# Mutating a minibinder against Gloeobacter Gll3358

The target is the Gll3358 protein from Gloeobacter.

Target sequence: MENSADRPDAGRGLCGLKIRGFVEIIERLLDKEAPQPDGEGRRVYEGKPYRVEKGQDQLKVWSQGRLVLELAGDELRTSHLTPRDLLEIGRIEARLKREQ

Starting binder sequence: SEEELAEILREQRKFARYMAEENVREAAEESPISPENARKYTDMLADFRFKTLKAMQEGKSMDDRERELEKLERELRSDPNPGAAQAVLNVMNR

Structure prediction before any mutation:
Amino acid sequence: MENSADRPDAGRGLCGLKIRGFVEIIERLLDKEAPQPDGEGRRVYEGKPYRVEKGQDQLKVWSQGRLVLELAGDELRTSHLTPRDLLEIGRIEARLKREQ
Amino acid sequence: SEEELAEILREQRKFARYMAEENVREAAEESPISPENARKYTDMLADFRFKTLKAMQEGKSMDDRERELEKLERELRSDPNPGAAQAVLNVMNR
């Protein structure tokens, strides 16, 4: 059973491109800052502005204690990204490029 | 292909609008927003989101992107409906 009223069509067109860009940068951040899983098989980054948890088949991103992105496999469950978040992820990308 | 790019751009505009609508709905929880103002603010936010995605794809500098956000904030701060516009500003910056 689906609840389509609150969820965009994940992996399609704009949703797929915009989420992939954000997620790709988040995953590069994890690869650099938390390359090894913990004892529960999760990679956790706790920084600013984001806290990130990545498990085997899920990704969660928080900003200021608020869940702003959740993927379960390829399914987008939650997205509350704001205009400020688009700038913040760009700053993270610029930092990662400098540190390469 | 050109057809794939055009479809991607159409979907980008749809998603930008969807996200802008969510932001305005959240703002409406803080301050009443008329349907006319909700449409206006949604258009402004959707336009910003679409432009930002294109700027990222084109490799434009962070300074350029920050200027666009500052422009959007100035437009909202000068809006005739300061309570509603402030609610939108608050949500934008969460």

All structures here are computer models of the binder with its target, and every outcome is a prediction drawn from them, not a measurement.

## 1. E11F

With E11F, the binder is predicted to bind worse than the starting design. E11, on the binder's first helix, rests against L14 in a target loop. Phenylalanine might seem a natural partner for leucine, but the variant cannot be placed reliably on the target, so a nonpolar neighbor alone is a poor guide here.

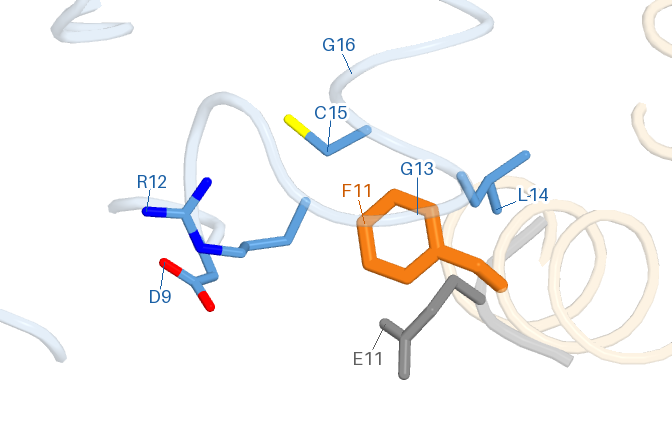
E11F is overlaid on the earlier pose near target R12, L14 and C15, with the old side chain gray, the new one orange and target residues blue. Throughout, dashed lines are the polar contacts of just the one model drawn; the text follows the consensus of the predictions, so the two can differ.

## 2. Q12D+L69I

Q12D+L69I is expected to give a weaker binder. Binder Q12 also touches target L14, while L69 on the third helix meets target L87. One mutation shortens and charges a side chain, and the other moves a branch closer to the backbone. No dependable pose emerges, and either could be responsible.

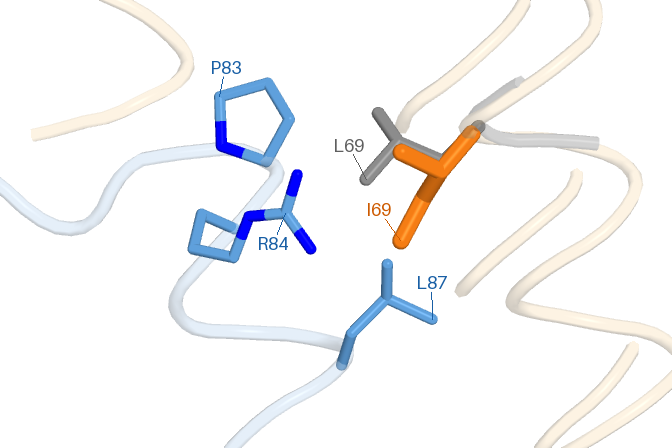
L69I is overlaid on the earlier pose beside target P83, R84 and L87.

## 3. M62F

M62F is predicted to bind worse. Binder M62, on the third helix, lies across L87 and G90 of a target helix. Glycine leaves a shallow surface that flexible methionine can follow. A rigid ring may fit it less well, although the variant's placement is too uncertain to show this.

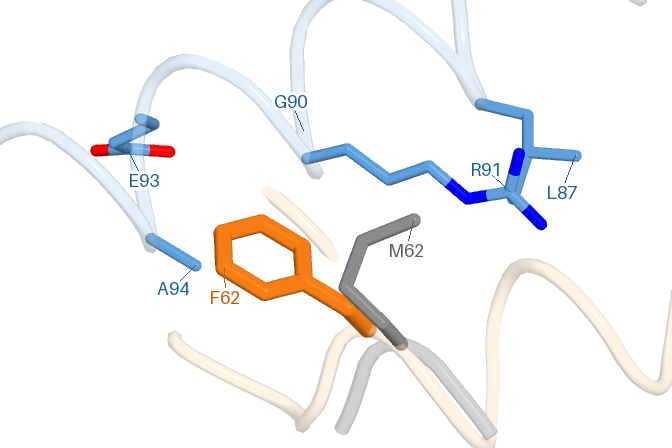
M62F is shown with target L87, G90 and R91.

## 4. E11A

The E11A variant is expected to be a weaker binder. Alanine removes the charge and most of the side chain that reaches target L14, and the modeled complex is unreliable. Since both a large and a small nonpolar residue fall short, length or polarity may matter here.

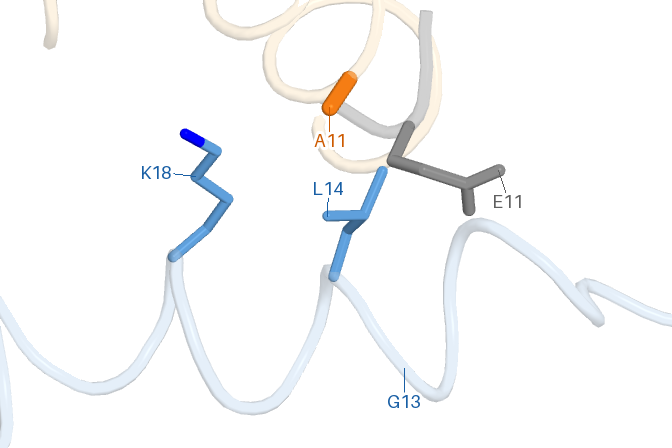
E11A is shown near target G13, L14 and K18.

## 5. R65W

Worse binding is predicted for R65W. Binder R65, on the third helix, only grazes target L87 and G90. Tryptophan offers more nonpolar surface, yet the variant finds no convincing pose. Its broad ring may be too bulky for this spot.

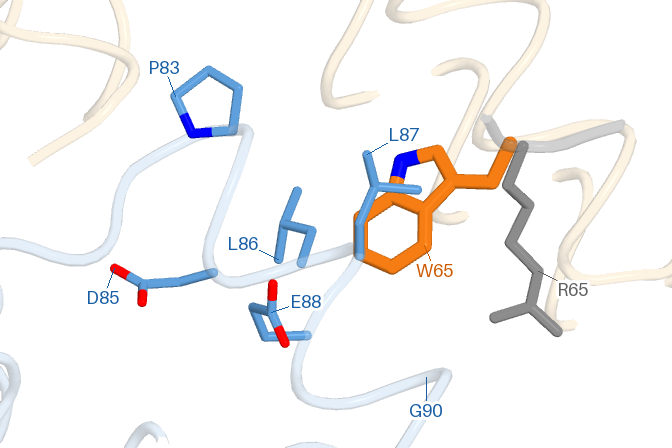
R65W is overlaid on the earlier pose near target L86, L87 and G90.

## 6. E11R+M92L

Together, E11R+M92L are predicted to make binding worse. E11R reverses the charge beside target L14. Binder M92, on the fourth helix, touches target P83 and hydrogen-bonds through its backbone to target T82 and R84. Leucine could in principle keep those backbone bonds, but without a trustworthy pose their fate is unknown.

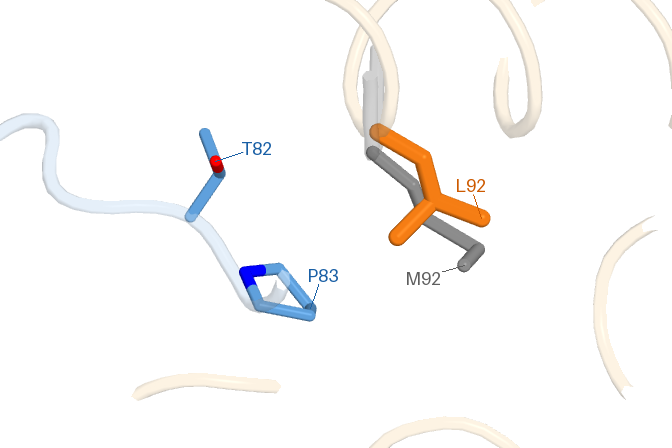
M92L is shown with target T82 and P83.

## 7. E11V+N23R

E11V+N23R is expected to be a weaker binder. Valine shortens the side chain facing target L14, while arginine replaces a small first-helix amide that just brushes target L81 and P83. The binder's position becomes uncertain, and the two effects cannot be separated.

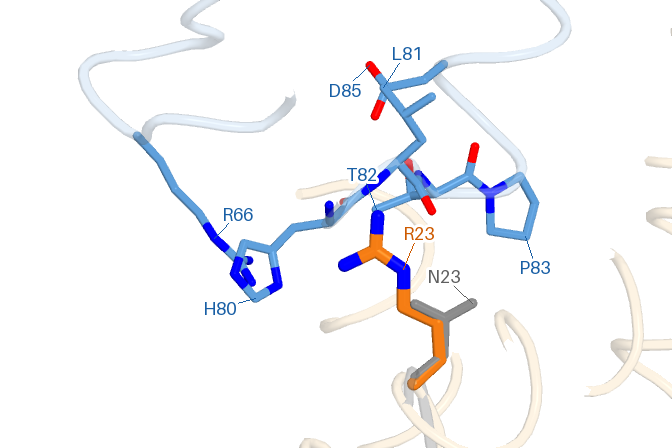
N23R is overlaid on the earlier pose near target H80, L81 and P83.

## 8. Q12W

The binder carrying Q12W is predicted to bind worse. It trades a flexible amide against target L14 for a large aromatic group and has no reliable pose. As with E11F, the loop does not appear to reward an added ring.

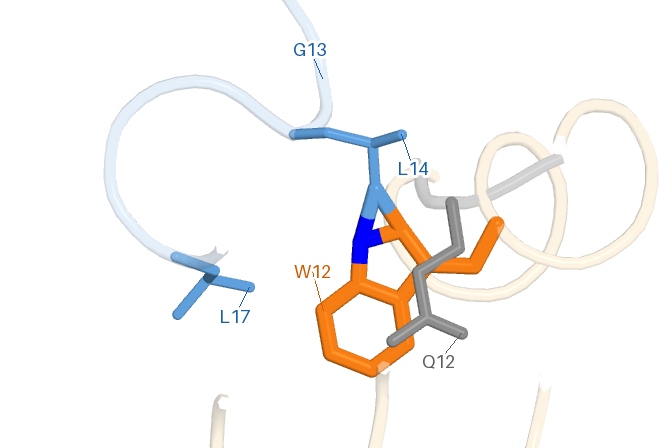
Q12W is shown with target G13, L14 and L17.

## 9. Y18N

Y18N is expected to weaken the binder. Y18, on the first helix, leans on target P8, and aromatic rings often pair well with proline. Asparagine probably offers too little surface to replace it, though the model cannot settle on a pose.

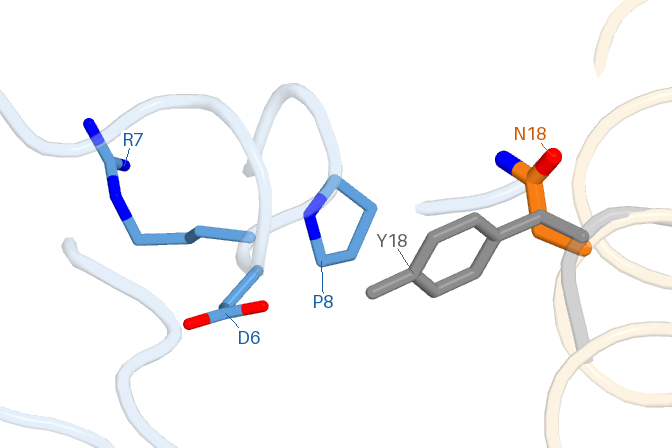
Y18N is overlaid on the earlier pose beside target D6, R7 and P8.

## 10. E11V

On its own, E11V is also predicted to bind worse. The contact with target L14 gives way to an uncertain placement, so this mutation does not need N23R to fall behind. Valine is short, nonpolar and a poor helix former, and any of these traits could contribute.

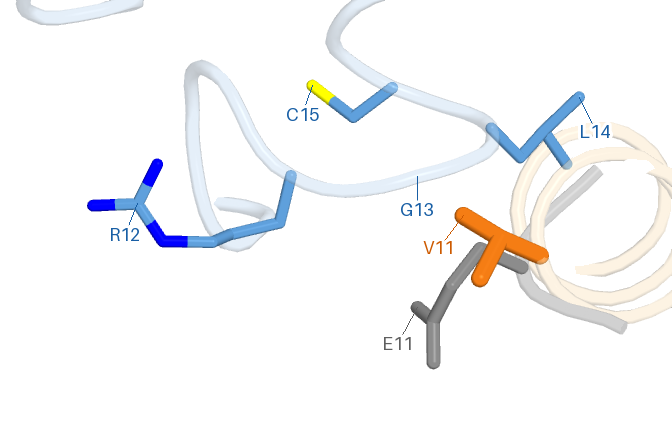
E11V is overlaid on the earlier pose near target R12, L14 and C15.

## 11. E11L+E73Q

A weaker binder is expected from E11L+E73Q. Leucine puts another nonpolar group beside target L14, while glutamine removes the charge with which third-helix E73 forms a salt bridge to target R84. Losing that bridge is a plausible cost, but the variant has no dependable pose and E73Q is not tested alone. The starting design remains the running best.

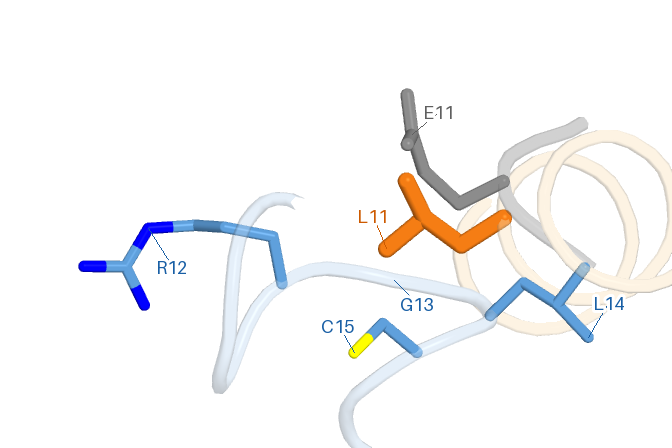
E11L is overlaid on the earlier pose near target R12, L14 and C15.

## 12. E11Q+R65V

E11Q+R65V is predicted to bind better and becomes the running best. Q11 keeps glutamate's length, polarity and contact with target L14 while shedding its charge. V65 sits against target L87, which arginine only skimmed, so a compact nonpolar group may suit this site better than either arginine or tryptophan.

Elsewhere, binder Y18 gains target C15, binder R49 gains target P83 and binder L53 gains target L86, while binder L69 leaves target L87. These shifts suggest that the binder settles differently. Both mutations are carried forward, and neither can be credited alone.

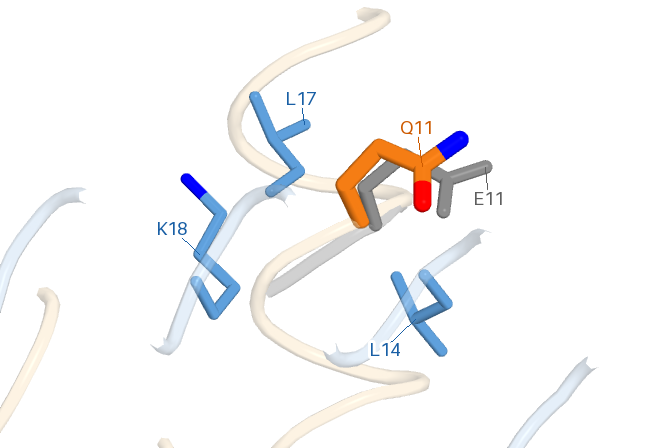
E11Q is shown near target L14, L17 and K18, with the old binder overlaid on the new pose.

## 13. E66K+L69I

E66K+L69I is predicted to bind far worse than the running best. Binder E66, on the third helix, touches target L87 and forms a salt bridge with target R91, while binder L69 now lies against target R84. Lysine would face R91 with a like charge, a likely reason that no reliable pose remains, although L69I may contribute.

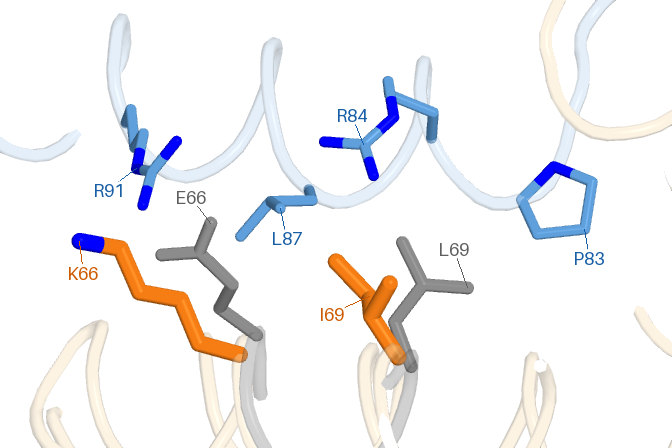
E66K+L69I is overlaid on the earlier pose near target R84, L87 and R91.

## 14. K14E

K14E is expected to be a stronger binder and joins the running best. Binder K14, on the first helix, has only a glancing contact with target L14. Glutamate makes no persistent target contact, and binder Q11 loses its contact with target L14 too. The contacts do not explain the gain. Removing a positive charge near a target loop containing R12 and K18 may help at longer range.

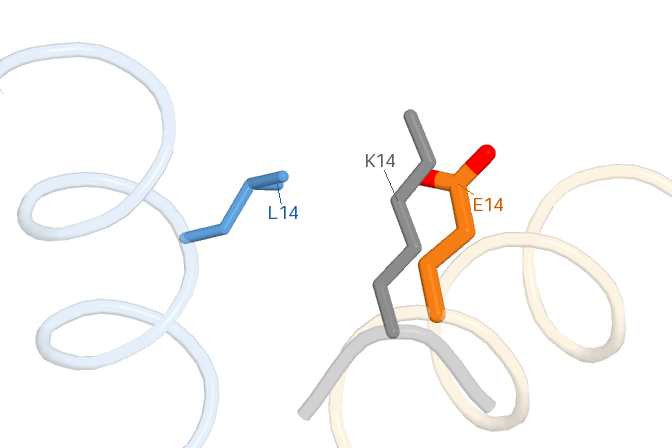
K14E is shown beside target L14.

## 15. E66V

With E66V alone, a much weaker binder is expected. Valine could offer nonpolar surface to target L87 but cannot form the salt bridge to target R91, and the binder is no longer placed convincingly. Along with the E66K pair, this suggests that the site needs glutamate's reach and negative charge.

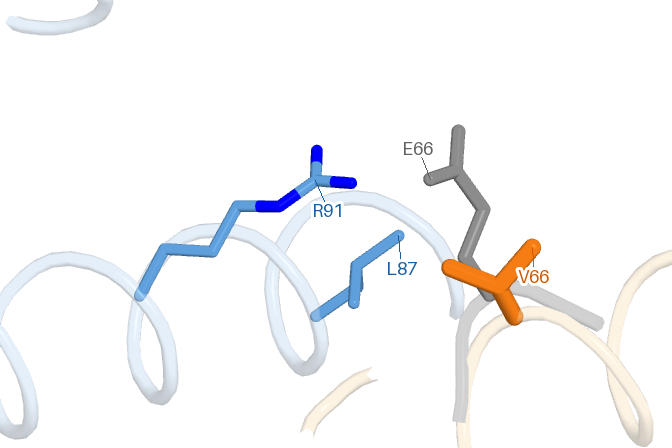
E66V is overlaid on the earlier pose beside target L87 and R91.

## 16. Q12E+E26S

Q12E+E26S is predicted to bind worse. Binder Q12 has no lasting target contact in the running best, whereas E12 touches target K18 and forms a salt bridge with it. Farther along the first helix, S26 loses the faint contact that E26 has with target H80. The contacts do not readily explain the decline, and they show that a new salt bridge is no guarantee of improvement.

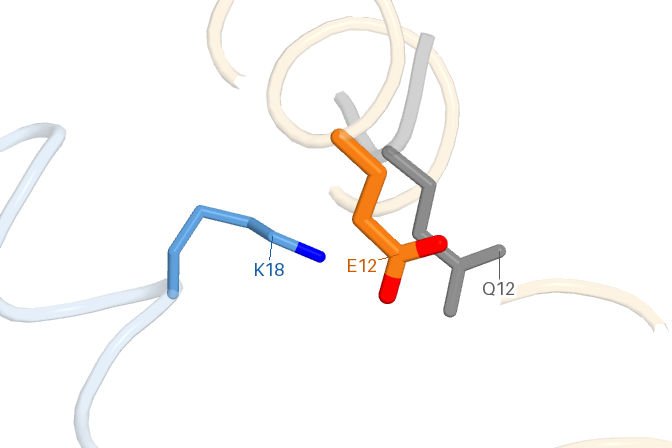
Q12E is shown with target K18.

## 17. M62V+V91L

The pair M62V+V91L is expected to make a weaker binder. Binder M62 spans target L87, G90 and R91, but the shorter valine keeps only G90 and R91. On the binder's fourth helix, L91 grazes target T82 just as V91 does. Binder L69 gains target P83, while binder M56 loses target G90. Thinner coverage of this target helix may be the cost, consistent with M62F in favoring a long, flexible side chain, though V91L could share the blame.

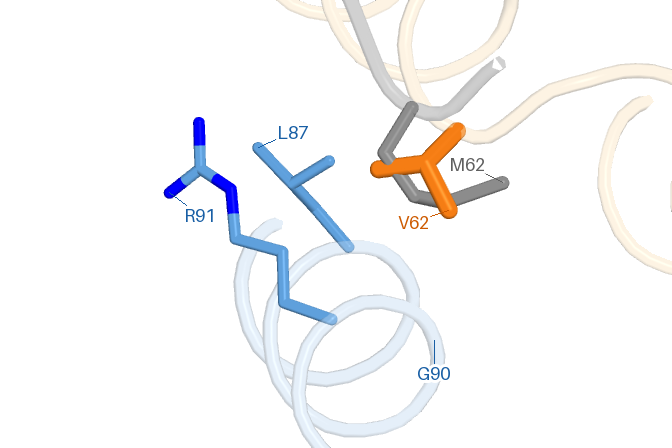
M62V is shown with target L87, G90 and R91.

## 18. F48L+R94F

Far worse binding is predicted for F48L+R94F. Binder F48, on the second helix, sets its ring against target P83, and the binder's terminal R94 lies near the like-charged target R66. Removing that repulsion looks helpful, yet the variant has no credible pose. Loss of the ring at P83 may outweigh it, or F94 may itself be unsuitable.

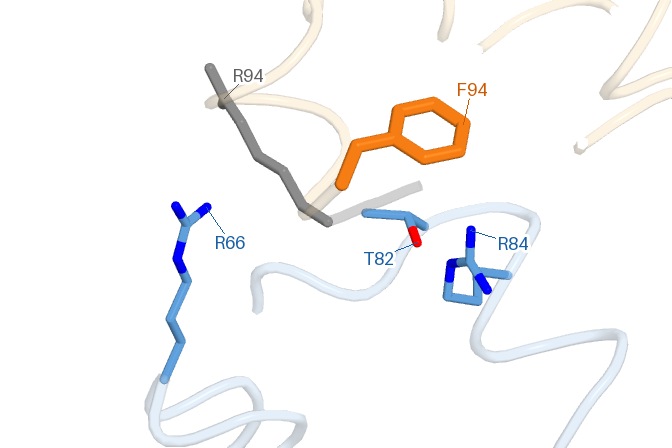
R94F is shown near target R66, T82 and R84.

## 19. R49Q

R49Q is predicted to bind far better and becomes the running best. Binder R49, on the second helix, touches target P83 and L86 and donates a hydrogen bond to the backbone of target L81. Glutamine gives up that bond but keeps both nonpolar contacts.

The first helix also engages differently: binder Q11 hydrogen-bonds to the backbone of target R20, binder E14 meets target L17, and binder F15 reaches target F22. A plausible reading is that a smaller, neutral residue is easier to bury beside P83 and L86, letting the binder seat more closely. One hydrogen bond can be worth losing if the whole interface fits better.

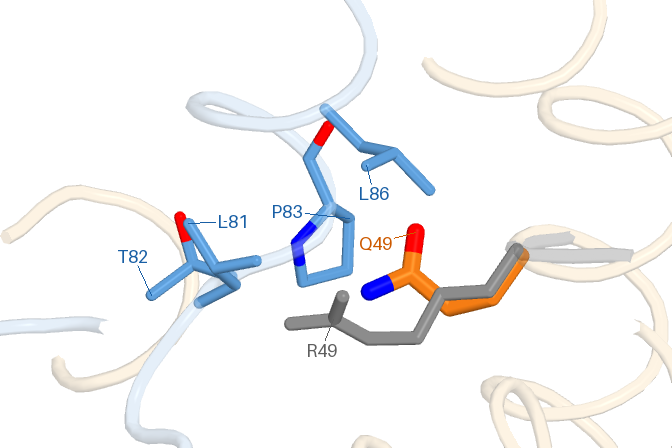
R49Q is shown near target L81, T82, P83 and L86, with the old binder overlaid on the new pose.

## The final design

The overall best carries E11Q+K14E+R49Q+R65V. It is predicted to bind far better than the starting design, and its interface is modeled with confidence.

Final binder sequence: SEEELAEILRQQREFARYMAEENVREAAEESPISPENARKYTDMLADFQFKTLKAMQEGKSMDDVERELEKLERELRSDPNPGAAQAVLNVMNR

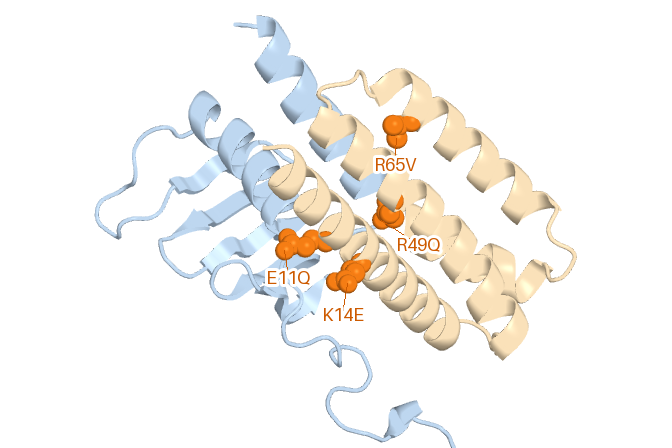
The final complex shows the target in pale blue and the binder in pale orange, with side chains that differ from the start as orange spheres.

## What this target wants from a binder

The predictions favor close nonpolar coverage of the target helix running from P83 to R91. Binder L45 and F48 meet P83, T52 and L53 meet L86, and M56, M62 and V65 cover the stretch from L87 to G90. Flexible methionine is preferred at binder position 62, compact valine appears to suit 65, and neutral glutamine is strongly favored over arginine at 49.

Acidic residues face the arginines on this helix: binder E66 pairs with target R91, and binder E73 with target R84. E66 has the firmer support, because replacing it alone carries a large predicted cost.

The binder's first helix supplies a second nonpolar patch. F15 contacts target I19, F22, L69 and L76, Y18 contacts target L17 and L76, and M19 contacts target L81 and L86. Nearby, the predictions favor polar glutamine at binder position 11 and glutamate at 14. Binder E4 and E26 form salt bridges with target R20 and R66, although neither is tested alone.

The predictions argue against aromatic rings at binder positions 11, 12, 62 and 65, small nonpolar residues at 11, loss of the ring at 18, and loss of the negative charge at 66. They favor judging each mutation by the fit of the whole interface over any single bond it adds.